The starting design is a 79-residue minibinder against a PD-(D/E)XK endonuclease-like domain-containing protein from Lysinibacillus.

Target: MVDLIDASNQLHHFVEQTYGEKVNIHKEFPIHIKLNNQKAFGLVDYLIELSNGWIIIDHKTFPGREELWEEHAVSHLPQFQIYAHALEVTSQKPVLEAWTHMPIVGEMMHFGQSDLVISDSIVYSN

Starting design: SDEELKRRYRALMRESRSLPGRSPEEIDAFAEELVRVARELRRRGLRPVARAYPLHPLDQSASPRARAAWAEFRAILRQ

Computed backbone of the complex, before any changes:
Amino acid sequence: MVDLIDASNQLHHFVEQTYGEKVNIHKEFPIHIKLNNQKAFGLVDYLIELSNGWIIIDHKTFPGREELWEEHAVSHLPQFQIYAHALEVTSQKPVLEAWTHMPIVGEMMHFGQSDLVISDSIVYSN
Amino acid sequence: SDEELKRRYRALMRESRSLPGRSPEEIDAFAEELVRVARELRRRGLRPVARAYPLHPLDQSASPRARAAWAEFRAILRQ
């Protein structure tokens, strides 16, 4: 079991090793979402800004046994897809990948760029 | 078999949670085995089953071999 201070340090270390030291990080980053001619507001928990795109990290605590954690992380994939679309439209840079961070257990779940493609039916629901 | 390899990967993910406090030699061996399994999953066209990456504070005490193995594992996981 990892306490929350250690979890924050572990995430920081992971980000430095994976994306480099002194990367530009935004926390609770506001985004504007347009779905079916309606506007909504979202906050990205942890957003890494790179010259060629974005990395999204979202913090979650999942109940139950570890065998279910991947299923739970995958169930939140539509949120990543919507956020990625919104960022790409407004910034003209793609979201390159996303991670679900589980701070209590000290683990990340990876979603690659192909996982983040939103379907037109989600954006323009009828 | 593919299923045995997937089970080995899941077993390694569970084992990773006990790496703090292990000797440097044990951490090196773990890292090398993880990369070996990840490479083989990739070679077979199989995505690592759990998508999981353990957040271990490996770099503070890691050997050059262990650090290289973990970097390769990240690259394999990220495609």

The binder's short strand pairs with a target strand, with backbone hydrogen bonds running from binder Arg51, Tyr53 and Leu55 to target His110, Met108 and Gly106. Arginines on the binder's helices form salt bridges with target Glu66, Glu97, Glu107 and Asp115. All structures and outcomes here are computed predictions, untested by experiment.

## Variant 1

Problem: What does R51L, in the binder's third helix, do?

Solution: Predicted binding is reduced. Arg51 hydrogen-bonds to target His110, packs against Phe111 and pairs with Asp115. Leucine cannot form that salt bridge, and the variant has no reliable pose.

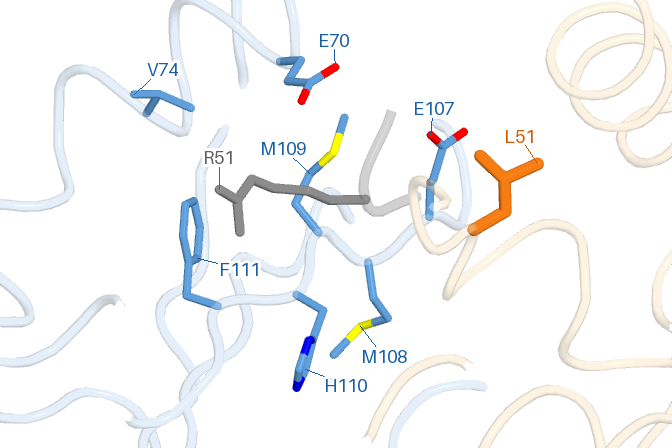
R51L on the earlier pose near target His110 and Phe111, with the old side chain gray, the new one orange and target residues blue. Here and below, any dashes link polar atoms that lie close in one sampled model; the description keeps to bonds found in a majority of the models.

## Variant 2

Problem: How does the loop change H56N fare?

Solution: It comes out behind in the prediction. His56 has no steady target contact and the variant's placement is uncertain, so contacts do not explain the loss.

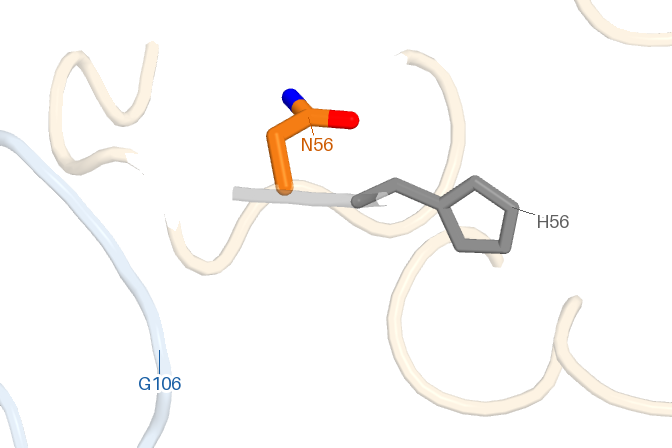
H56N on the earlier pose, beside target Gly106.

## Variant 3

Problem: What follows from the polar change R51N?

Solution: The modelled interaction gets weaker, with no dependable pose. Asparagine can hydrogen-bond, but probably lacks the reach and charge that suit target Asp115.

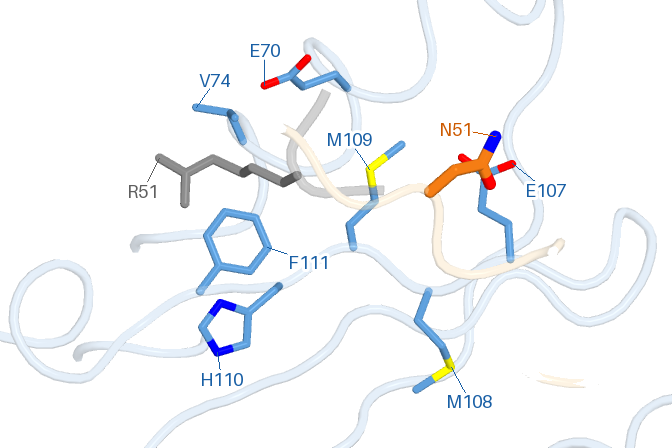
R51N on the earlier pose, near target Met109, His110 and Phe111.

## Variant 4

Problem: And the branched side chain of R51I?

Solution: It is predicted to destabilize the complex, leaving the pose uncertain. Like leucine and asparagine, isoleucine is neutral, which suggests that arginine's charge matters here.

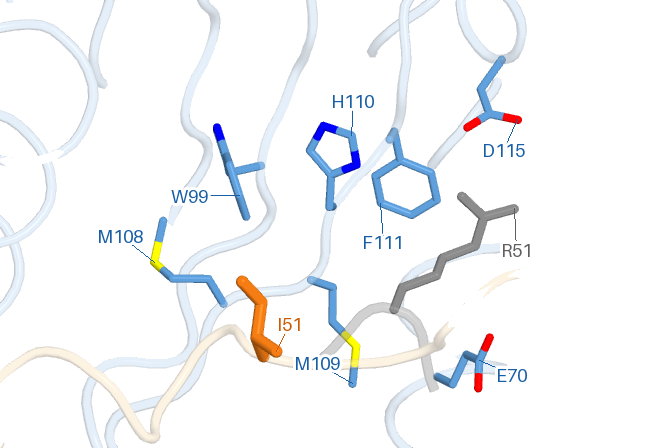
R51I on the earlier pose, near target His110, Phe111 and Asp115.

## Variant 5

Problem: What is the effect of R47F, in the same helix?

Solution: Predicted binding is about unchanged. Arg47's salt bridge to target Asp115 disappears, and phenylalanine finds no steady partner. That bridge seems dispensable, perhaps because binder Arg51 also reaches Asp115.

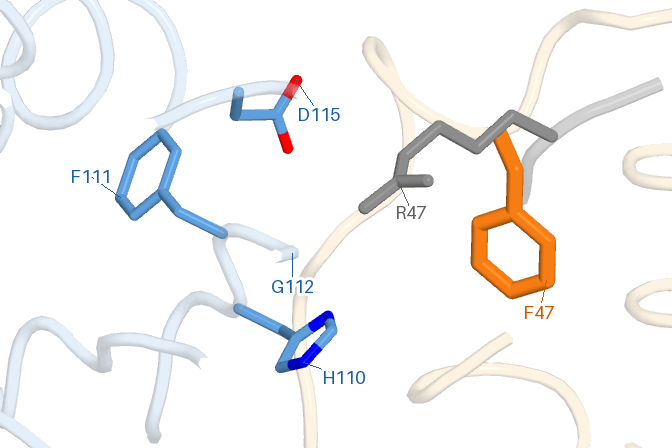
R47F near target Phe111 and Asp115.

## Variant 6

Problem: What happens with Y53F, on the binder's strand?

Solution: The change is predicted to be damaging. Tyr53 packs against target Phe14 and Met108 and pairs with the Met108 backbone. Removing just its hydroxyl leaves no trustworthy pose, though these contacts do not show why.

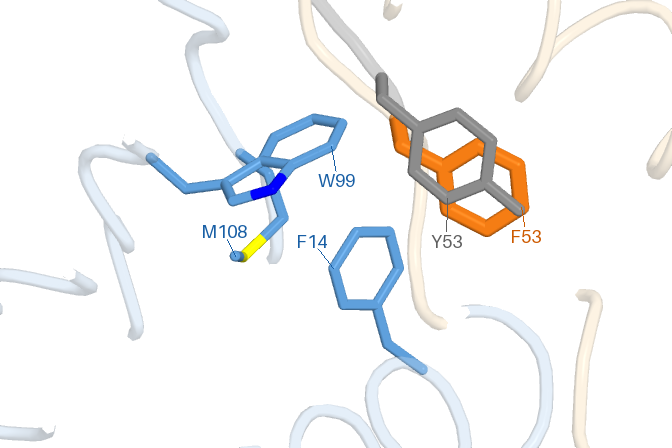
Y53F with target Phe14, Trp99 and Met108.

## Variant 7

Problem: How does R17F, in the first helix, compare?

Solution: Predicted binding is reduced, and the variant cannot be placed confidently. Arg17 bridges target Glu66 and Glu107, whose charges an aromatic ring cannot balance.

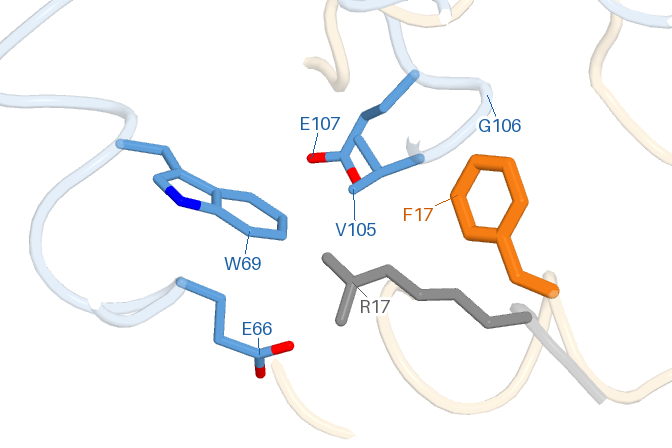
R17F on the earlier pose, near target Glu66 and Glu107.

## Variant 8

Problem: What does P48G do in the third helix?

Solution: The modelled interaction gets stronger, and the variant becomes the working design. Pro48 has no steady target contact, Gly48 only grazes target Glu70, and binder Arg47 loses its bridge to Asp115. Contacts explain little here; a freer backbone may help the binder settle.

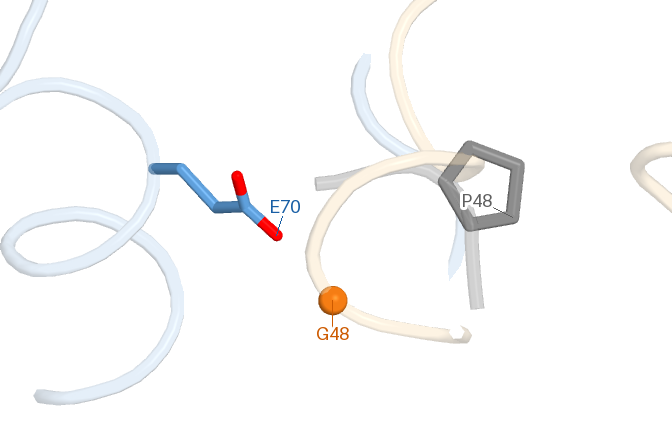
P48G near target Glu70, with the old binder laid onto the new pose.

## Variant 9

Problem: What comes of R17I?

Solution: It falls far behind in the prediction, with no reliable pose. In the working design, Arg17 lies against target Trp69 and bridges Glu66 and Glu107. Isoleucine, like phenylalanine, presumably leaves this acidic patch without a needed partner.

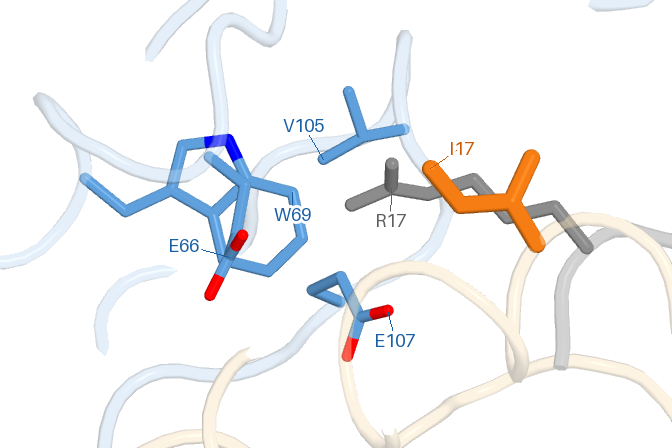
R17I with target Glu66, Trp69 and Glu107.

## Variant 10

Problem: How does the strand change A52R fare?

Solution: It is predicted to stabilize the complex and is carried forward. Ala52 only brushes the target strand. Arg52 packs against target Glu66, Trp69, Glu70 and Met109 and forms salt bridges with Glu66 and Glu107, apparently filling unused space with a matching charge. Binder Tyr53 and Arg74 gain packing on target Met108 and Thr18, while Arg78 loses some on Glu97.

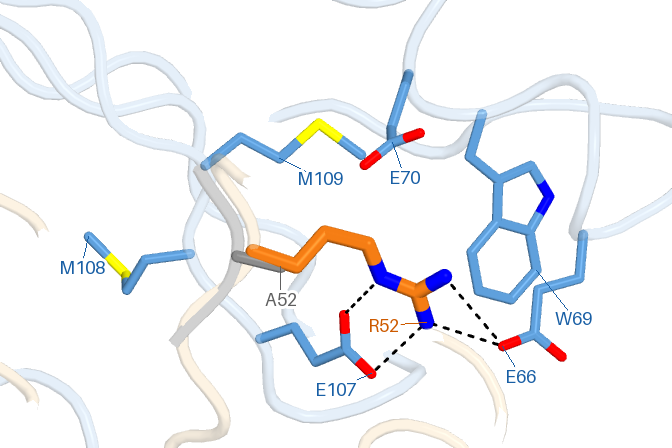
A52R with target Glu66, Trp69, Glu70, Glu107 and Met109.

## Variant 11

Problem: What does L55K/R78L do?

Solution: Predicted binding is greatly reduced, and the pose is uncertain. Loop residue Leu55 packs against target Gln10, Phe14 and Gly106 through Met108, where lysine may bury a charge. Arg78, in the fourth helix, has a salt bridge to target Glu97 that leucine cannot make. Either change, or both, could be responsible.

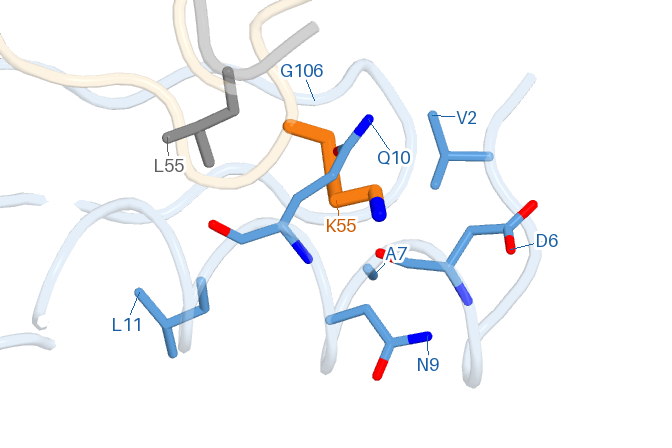
L55K on the earlier pose, near target Gln10 and Gly106.

## Variant 12

Problem: What is the effect of R51P?

Solution: The modelled interaction gets much weaker. Pro51 still touches target His110 and keeps a backbone hydrogen bond to it, but loses the other bond there, the Asp115 bridge and packing on Met109 and Phe111. Binder Arg52 also slips off target Glu70. New contacts from binder Ala50 to Glu70 and Arg17 to Val105 evidently do not compensate.

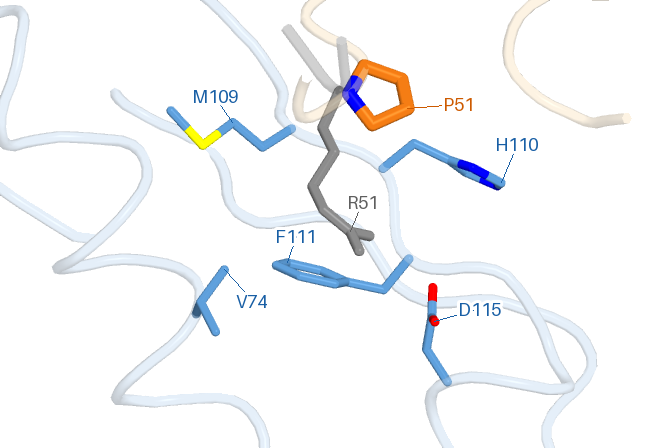
R51P with target Met109, His110, Phe111 and Asp115.

## Variant 13

Problem: How does R17L/R51F compare?

Solution: The pair is predicted to be highly damaging, with no dependable pose. It removes the charges facing target Glu66, Glu107 and Asp115. The loss fits earlier results at both positions but cannot be divided between them.

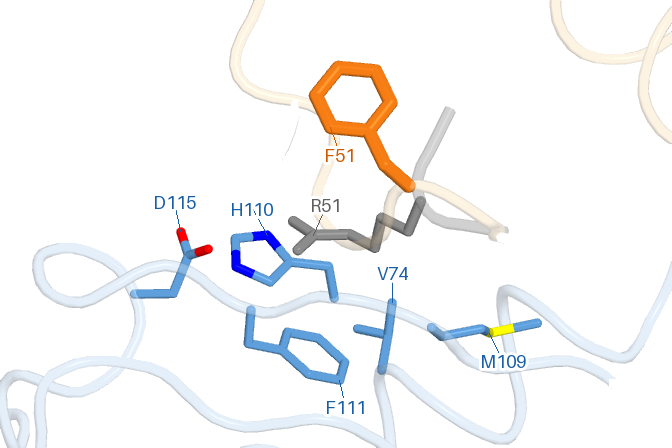
R51F with target His110, Phe111 and Asp115.

## Variant 14

Problem: What follows from R14G/H56N, in the first helix and a loop?

Solution: The pair comes out ahead in the prediction and joins the working design. Arg14 packs on target Glu66, which glycine scarcely reaches. His56 grazes target Gln10 and Gly106, and Asn56 only the latter. Contacts do not explain the gain. H56N alone fell behind in the starting design, but the background now differs, so neither change can take the credit.

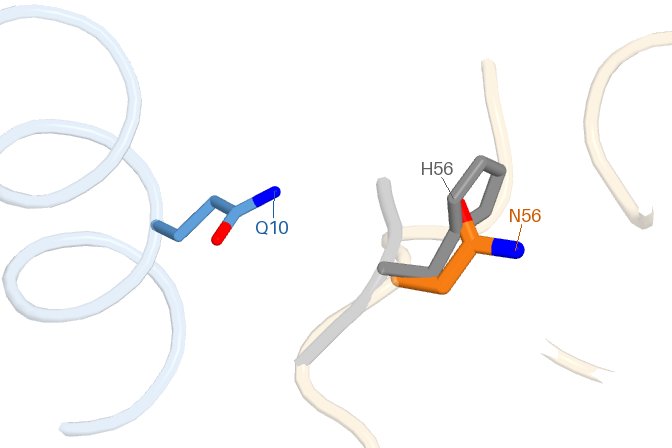
H56N near target Gln10.

## Variant 15

Problem: What does F30W, in the second helix, do?

Solution: Predicted binding is improved, and the change is kept. Neither ring steadily touches the target, so tryptophan may act by shifting the binder's helices. Binder Arg10 gains packing on target Glu66 and Glu67, and Met13 on Glu107. Meanwhile binder Arg17 loses its bridge to target Glu66, Leu55 leaves Gln10 and Arg74 leaves Gln17.

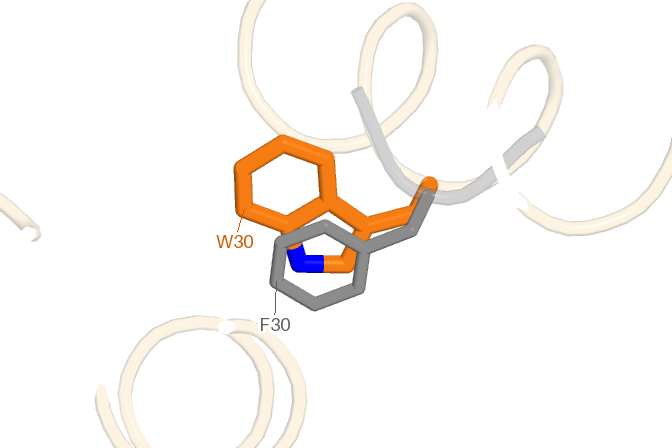
F30W, with no target residue close enough to draw.

## Variant 16

Problem: What happens with the charge reversal R78E?

Solution: It is predicted to destabilize the complex greatly, and the pose becomes uncertain. Arg78 lies against target Trp99 and His110 and pairs with Glu97, which a glutamate would probably repel.

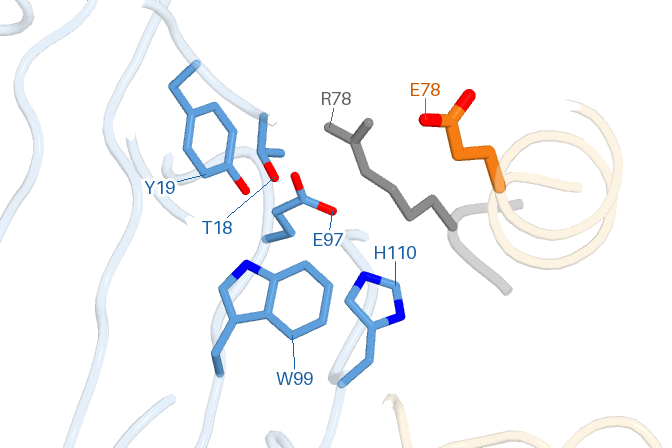
R78E with target Glu97, Trp99 and His110.

## What the target wants

The best design is variant 15, carrying R14G/F30W/P48G/A52R/H56N. It comes out far ahead of the start in the prediction, with a confidently modelled interface.

Final design: SDEELKRRYRALMGESRSLPGRSPEEIDAWAEELVRVARELRRRGLRGVARRYPLNPLDQSASPRARAAWAEFRAILRQ

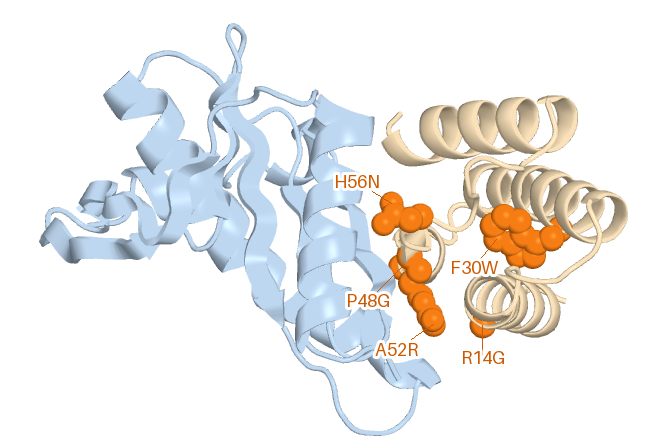
The final complex, with the target pale blue, the binder pale orange and changed side chains as orange spheres.

The predictions favor strand pairing flanked by long, positive side chains. Binder Arg51 holds target His110 and Asp115, Arg52 reaches Glu66, Glu70 and Glu107, Arg17 pairs with Glu107, and Arg78 with Glu97. Arg47's bridge to Asp115, present again in the final design, appears optional.

Packing comes from binder Tyr53 and Leu55 on target Phe14 and Met108, and from Leu77 on Trp99 and His110. Trp30, Gly48 and the Gly14/Asn56 pair are also favored, possibly indirectly, although Asn56 ends up hydrogen-bonded to the target Gln10 backbone.

The predictions argue against neutral replacements at binder positions 17 and 51, glutamate at 78 and loss of the Tyr53 hydroxyl. Lysine at 55 and leucine at 78 are disfavored together, but untested apart.